Q: The target is an octopus lipocalin/cytosolic fatty-acid binding domain-containing protein: MDVFLGKWIEIKEDVESYRQFIDKIGVPKEIAEKILKYTGFFELQEDGDLFKATTGYVEDPSLTRTYRFKMNETFTDTDNFGQKFTLVCKVEGGKCYDKCTNYYNQATIESVREVVGDTLIVTTTCDGQTMVSKFKKQ

The starting binder is a nanobody: EVQLVESGGGLVQPGRSLTLSCAASGFYYKNDYIGWYRQAPGKQRELVAAIIWYATTNADSVKGRFTISRDNAKNSIYLQMNSLRPEDTALYYCAAMQTMQFDEYWGQGTQVTVSS

Modelled complex:
């Protein structure tokens, strides 16, 4: 778990694969263009028995959101653009697994997070379609 | 109590330089995010340059011409603007945010007009 803590800034790669994935889950076009253009960031910290995640975009700080959650416990909240989601996170075998439901088109979205050196690799799958996003540790 | 105050704007000729300053009161630049934004008449506010943690970013339209910096001893943020163009004419704002507390702060802006 400790390797996932800290501050992370998005590395923009393979924008077309990301666009195809965003289109598949039904994100409105205006929001999708911002997600694709903007540089994401997040910070993950321990907060007692909870984890505290702050996510946002460099280009528009008003989009920043902070979440508090426990591993293996489902929670519901809204994303950076106000869209409802339901999420559960697990850590197993040095990887972090996320399951997101009740989001846009209601498809189940699953992510696997793995840290390699100073790079966080997030592999996200929905209905057999996969995208990869990467973040650099600060 | 927290205030950000921009200064250094004005009327300048194309090709000249300006330095904008943003003085902070009521907090220190321990914030995770500091940035400069601009808004031209009839356009949306856009990012010019930002520092988040240890990384900087610049809008493509100002790369190589504008540089953001901070001086924590003076509790100030700067935007060095070189090779100014008429399209840089805008109201320039500074902004700061503490990412783990979701507190954001904005200045009232300083006008930069680039015209011959």
């Amino acid at each position: 778990m400790d390797v996932f803590l800290g501050k992370w800034i998005e590395i923009k790669e393979d924008v077309e694969s990301y666009r195809q994935f965003i289109d598949k889950i039904g994100v409105p076009k205006e929001i999708a263009e911002k997600i694709l253009k903007y540089t994401g960031f997040f910070e993950l910290q321990e907060d007692g028995d909870l984890f505290k995640a702050t996510t946002g975009y460099v280009e528009d700080p008003s989009l920043t959101r902070t979440y508090r959650f426990k591993m293996n416990e489902t929670f519901t909240d809204t994303d950076n653009f106000g869209q409802k989601f339901t999420l559960v996170c697990k850590v197993e075998g040095g990887k972090c697994y996320d399951k997101c439901t009740n989001y846009y088109n209601q498809a189940t979205i699953e992510s696997v997070r793995e840290v390699v050196g100073d790079t966080l690799i997030v592999t996200t799958t929905c209905d057999g379609q996969t995208m990869v996003s990467k973040f650099k540790k600060q | 109590e927290v205030q950000l105050v921009e200064s250094g704007g004005g009327l300048v000729q194309p090709g000249r330089s300006l330095t904008l300053s943003c003085a902070a009161s009521g907090f220190y630049y321990k914030n995770d995010y500091i940035g400069w934004y601009r808004q031209a008449p009839g356009k949306q506010r856009e990012l010019v340059a930002a520092i988040i943690w240890y990384a900087t970013t610049n809008a493509d339209s100002v790369k190589g011409r504008f540089t953001i910096s901070r001086d924590n001893a003076k509790n100030s943020i700067y935007l060095q603007m070189n090779s100014l163009r008429p399209e840089d004419t805008a109201l320039y704002y500074c902004a700061a945010m503490q990412t783990m507390q979701f507190d954001e702060y904005w200045g009232q802006g300083t006008q930069v007009t680039v015209s011959s």

Where do they meet?

A: On target strands bearing Ile9, Phe41, Glu43 and Thr54, and around the target's Val58, Pro61 and terminal Gln138. All structures and outcomes here are computed rather than measured. Numbering is sequential along each chain, with no antibody scheme.

Q: Tighter or looser binding with lysine in place of the binder's Tyr54 and aspartate in place of Glu104?

A: Neither, really, as predicted. In CDR2, Lys54 keeps tyrosine's contact with target Gln138 and adds a hydrogen bond to its backbone. In CDR3, the shorter Asp104 loses target Ser62. The starting design remains the incumbent.

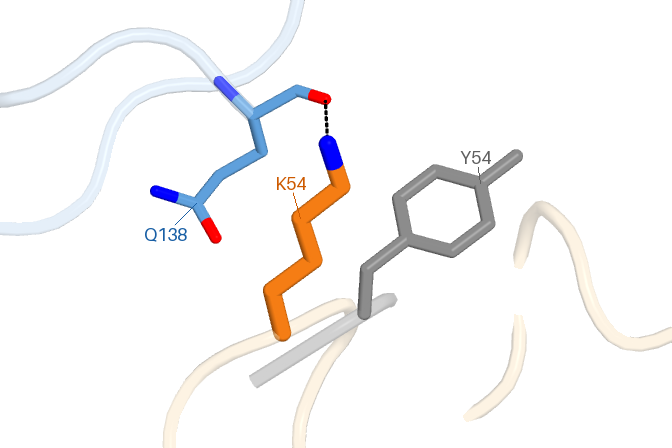
Lysine in place of Tyr54 beside target Gln138, with the old side chain gray, the new one orange and the target blue. These views use one predicted model apiece and draw its polar contacts as dashes; only those that persist from model to model count as bonds in the text.

Q: What's the likely effect of valine in place of Ala50 and serine in place of Glu104?

A: Likely no real change in predicted binding. Either residue at CDR2 position 50 only grazes target Val58, while Ser104 gives up target Ser62 and just brushes Pro61. Glu104's contact seems dispensable, but the incumbent stays.

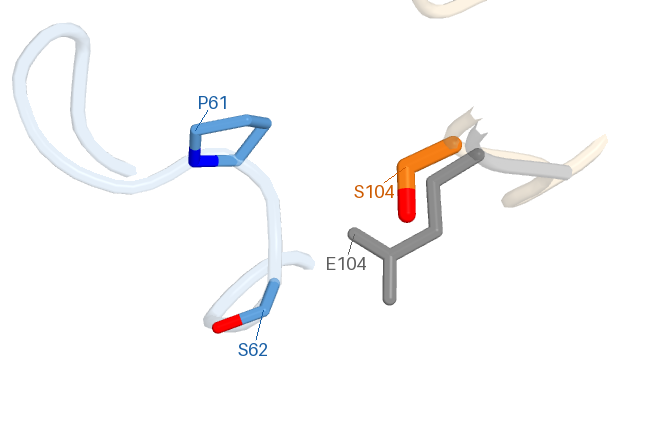
Serine in place of Glu104, near target Pro61 and Ser62.

Q: Assuming a mutant with methionine in place of Trp53 and asparagine in place of Thr99 were built, would it beat the incumbent?

A: Probably not; it is predicted to fall short. CDR2's Trp53 spans target Lys7, Trp8, Ile9, Phe41, Glu43 and Gln138, while CDR3's Thr99 meets target Phe41 and Thr54. The mutant cannot be placed reliably, and neither replacement can be blamed alone.

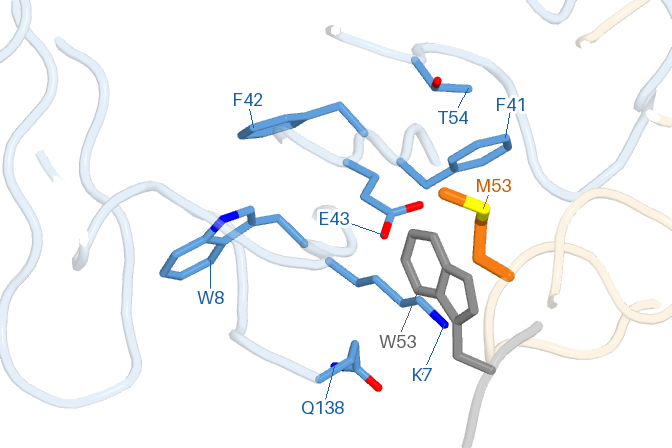
Methionine in place of Trp53, among target residues including Lys7, Phe41 and Glu43.

Q: Tell me if tyrosine in place of Thr57, with aspartate in place of Thr99, compromises binding.

A: It doesn't; it strengthens predicted binding, making this the incumbent. In CDR2, Tyr57 rests on target Val58 as threonine did, and binder Ile52 now joins it. Asp99 loses the contact with target Phe41 and the backbone hydrogen bond to Thr54. Better covering of Val58 may outweigh that, though the replacements aren't separated.

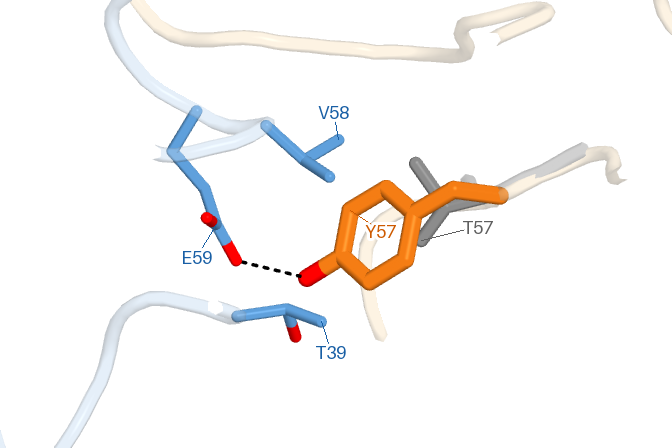
Tyrosine in place of Thr57, by target Thr39, Val58 and Glu59.

Q: Gain, loss or no change from asparagine in place of Tyr57?

A: A predicted loss. Asn57 still meets target Val58, and binder Tyr37 gains a hydrogen bond to that residue's backbone, but binder Ile52 and Phe102 lose target Val58 and Arg65, respectively. The valine probably suits a larger, less polar neighbor.

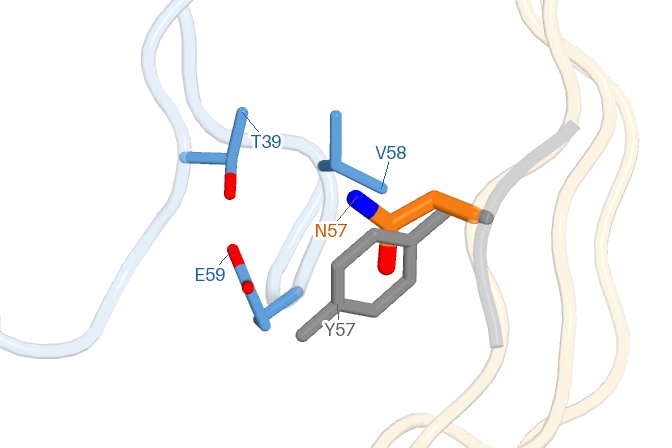
Asparagine in place of Tyr57, by target Thr39, Val58 and Glu59.

Q: Tighter or looser binding with serine in place of Asp32?

A: Looser, as modelled. CDR1's Asp32 lies near target Glu43, so removing its charge might be expected to relieve repulsion. Ser32 makes no lasting contact and binder Ile52 leaves target Val58, but the contacts don't clearly explain the loss.

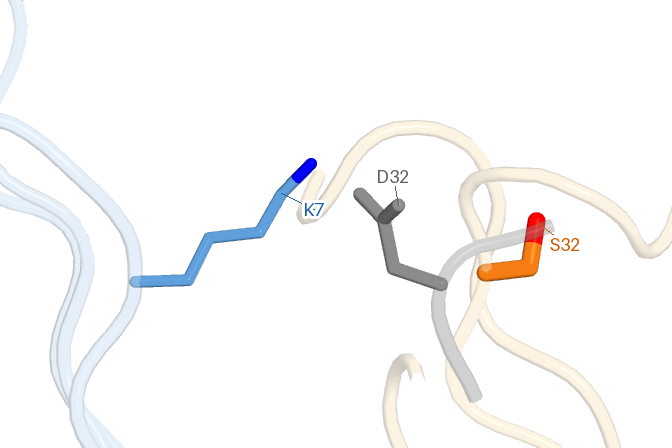
Serine in place of Asp32, near target Lys7.

Q: What's the likely effect of tyrosine in place of Ala55?

A: Likely a gain in binding, by prediction. This CDR2 alanine hardly reaches target Ile9 and Gln138. Tyrosine lies against target Ile9, Thr39 and Val58, and its backbone hydrogen-bonds to Gln138. Filling that largely nonpolar patch apparently outweighs binder Leu47 and Ile52 losing target Val58, and binder Met97 losing target Thr64. This mutant becomes the incumbent.

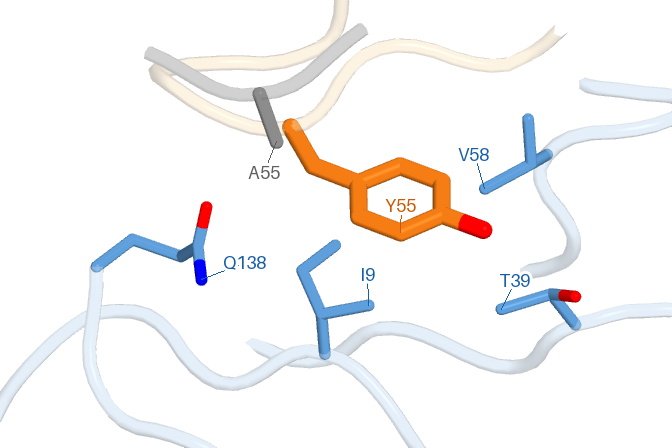
Tyrosine in place of Ala55, among target Ile9, Thr39, Val58 and Gln138.

Q: If built, would a mutant with phenylalanine in place of Tyr55 and aspartate in place of Phe102 beat the incumbent?

A: Probably not; they're predicted to be even. Phe55 keeps tyrosine's contacts, suggesting the hydroxyl is optional, while CDR3's Asp102 loses target Thr64. Binder Asp32 gains a salt bridge with target Lys7 but also nears the like-charged Glu43. Neither replacement is kept.

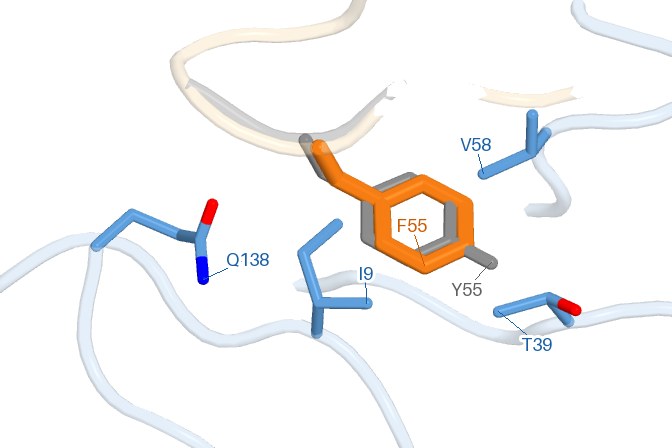
Phenylalanine in place of Tyr55, among target Ile9, Thr39, Val58 and Gln138.

Q: Tell me if valine in place of Tyr33 compromises binding.

A: Yes, predicted binding is severely compromised. CDR1's Tyr33 rests against target Val58 and Pro61 and hydrogen-bonds to Val58's backbone. Valine touches target Phe41 and Pro61 but loses Val58 altogether, presumably for want of reach and a hydroxyl.

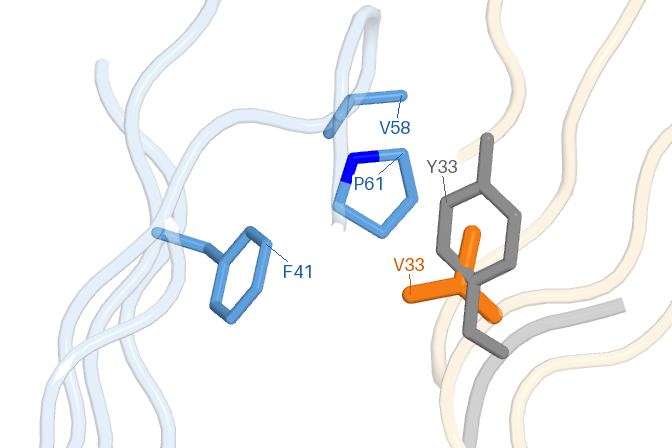
Valine in place of Tyr33, near target Phe41, Val58 and Pro61.

Q: Gain, loss or no change from asparagine in place of both Tyr55 and Tyr57?

A: A large predicted loss. Asn55 keeps target Ile9 and a hydrogen bond to Gln138 but loses Thr39 and Val58; Asn57 keeps target Val58 but loses Glu59. New contacts from binder Asp32 and Tyr37 apparently cannot make up for the missing hydrophobic bulk.

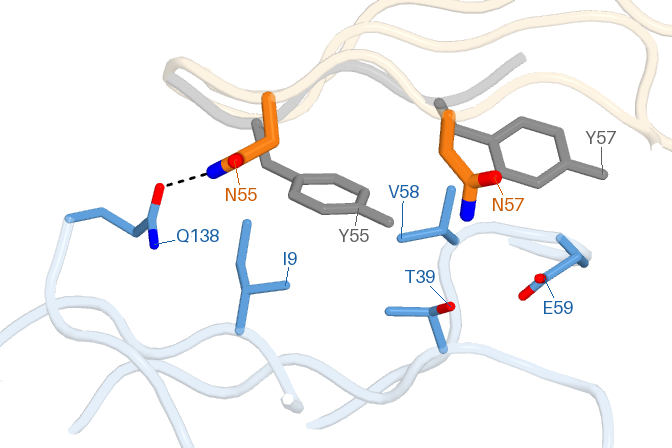
Asparagine in place of Tyr55 and Tyr57, with target Ile9, Thr39, Val58, Glu59 and Gln138.

Q: Tighter or looser binding with alanine in place of Trp53?

A: Far looser, by prediction. The incumbent's indole spreads over the target strands around Ile9 and Phe41, which a methyl group presumably cannot cover. The mutant's own placement is too uncertain to assign contacts.

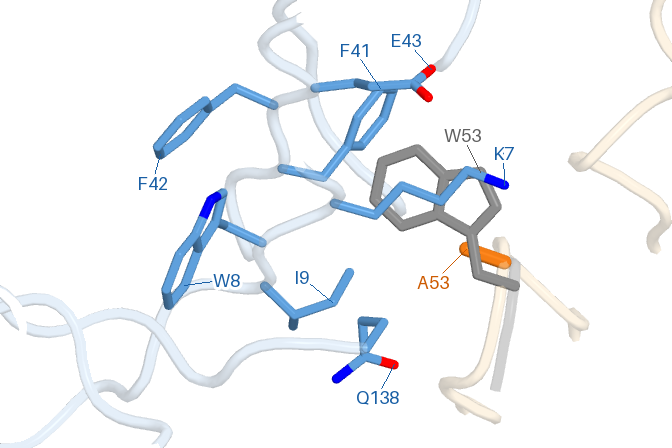
Alanine in place of Trp53, laid onto the incumbent's pose, near target Ile9, Phe41 and Glu43.

Q: What's the likely effect of phenylalanine in place of Tyr55 and methionine in place of Tyr57?

A: Likely no real change in computed binding, so the incumbent stays. Phe55 holds target Ile9, Thr39 and Gln138 but loses Val58. Met57 keeps target Val58 and Glu59 and adds Thr39, suggesting a long nonpolar chain can stand in for that ring.

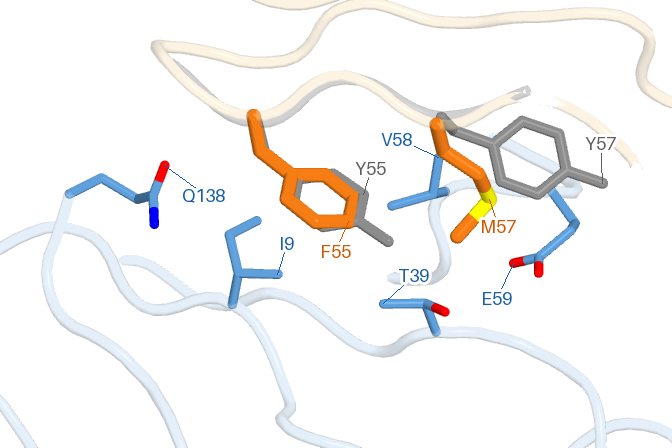
Phenylalanine in place of Tyr55 and methionine in place of Tyr57, near target Ile9, Thr39, Val58 and Glu59.

Q: If built, would a mutant with histidine in place of Met97 and phenylalanine in place of Asp99 beat the incumbent?

A: Most likely, yes; predicted binding improves, and it becomes the incumbent. In CDR3, His97 touches target Pro61 as methionine did. Where Asp99 had no stable partner, Phe99 nestles against target Phe41, Thr54, Pro61 and Thr64, though binder Met100 loses Phe41. Burying the ring plausibly helps, but histidine's share is unknown.

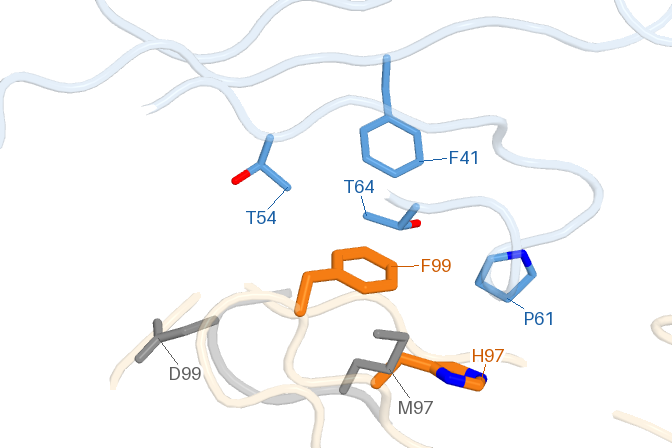
Phenylalanine in place of Asp99 and histidine in place of Met97, with the old binder laid onto the new pose, near target Phe41, Thr54, Pro61 and Thr64.

Q: Tell me if leucine in place of Tyr55, with tyrosine in place of Phe102, compromises binding.

A: Yes, modelled binding suffers greatly. Leu55 retains only target Ile9. Tyr102 hydrogen-bonds to the backbone of target Thr66, which phenylalanine merely skimmed. The lost ring at binder position 55 is the likelier cause, though it isn't isolated.

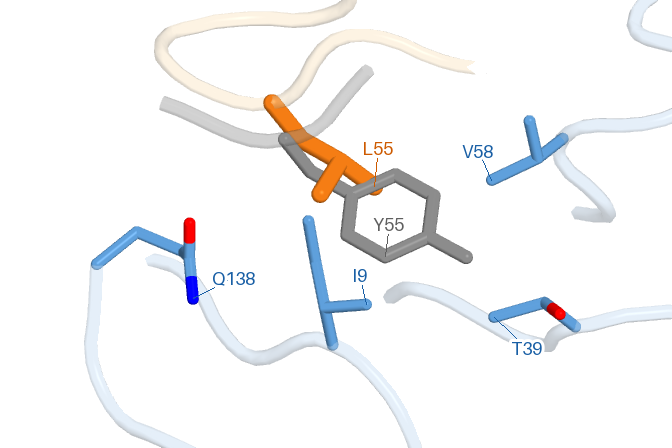
Leucine in place of Tyr55, among target Ile9, Thr39, Val58 and Gln138.

Q: Gain, loss or no change from serine in place of Trp53?

A: A large predicted loss, with no dependable arrangement of the complex. Tryptophan covers target Lys7, Ile9, Phe41, Glu43 and Gln138; serine, like alanine, is probably far too small.

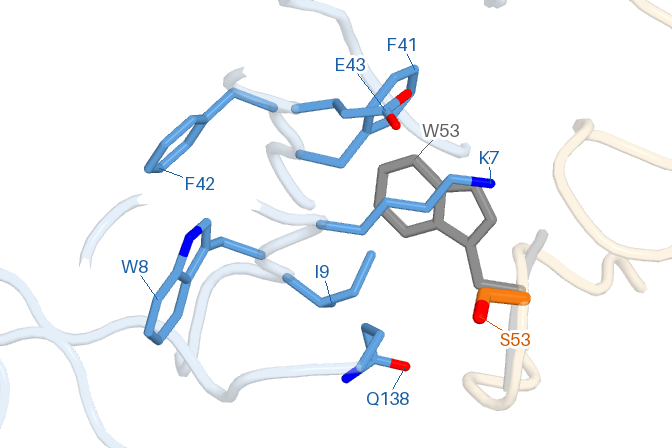
Serine in place of Trp53, near target Lys7, Ile9, Phe41 and Glu43.

Q: Which design is best overall?

A: The incumbent with Tyr55, Tyr57, His97 and Phe99, predicted to bind far better than the start: EVQLVESGGGLVQPGRSLTLSCAASGFYYKNDYIGWYRQAPGKQRELVAAIIWYYTYNADSVKGRFTISRDNAKNSIYLQMNSLRPEDTALYYCAAHQFMQFDEYWGQGTQVTVSS

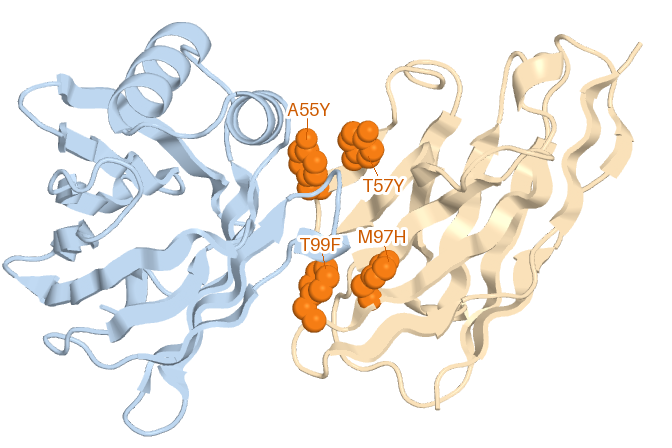
The final complex, target pale blue and binder pale orange, with side chains that differ from the start as orange spheres.

Q: What does this target want from a binder?

A: The predictions favor broad, mostly aromatic coverage. Binder Trp53 spans target Ile9 and Phe41, and binder Tyr33 reaches target Val58's backbone. Binder position 55 suits tyrosine or phenylalanine, and 57 suits tyrosine or, alongside Phe55, methionine. Phe99, paired with His97, covers the target from Phe41 to Pro61. Asp32 is worth keeping, for unclear reasons, while binder positions 50, 54, 102 and 104 look more forgiving.

They disfavor shrinking the binder's Trp53 or Tyr33, asparagine at 57, and probably asparagine or leucine at 55. Extra hydrogen bonds elsewhere don't appear to repay the lost packing.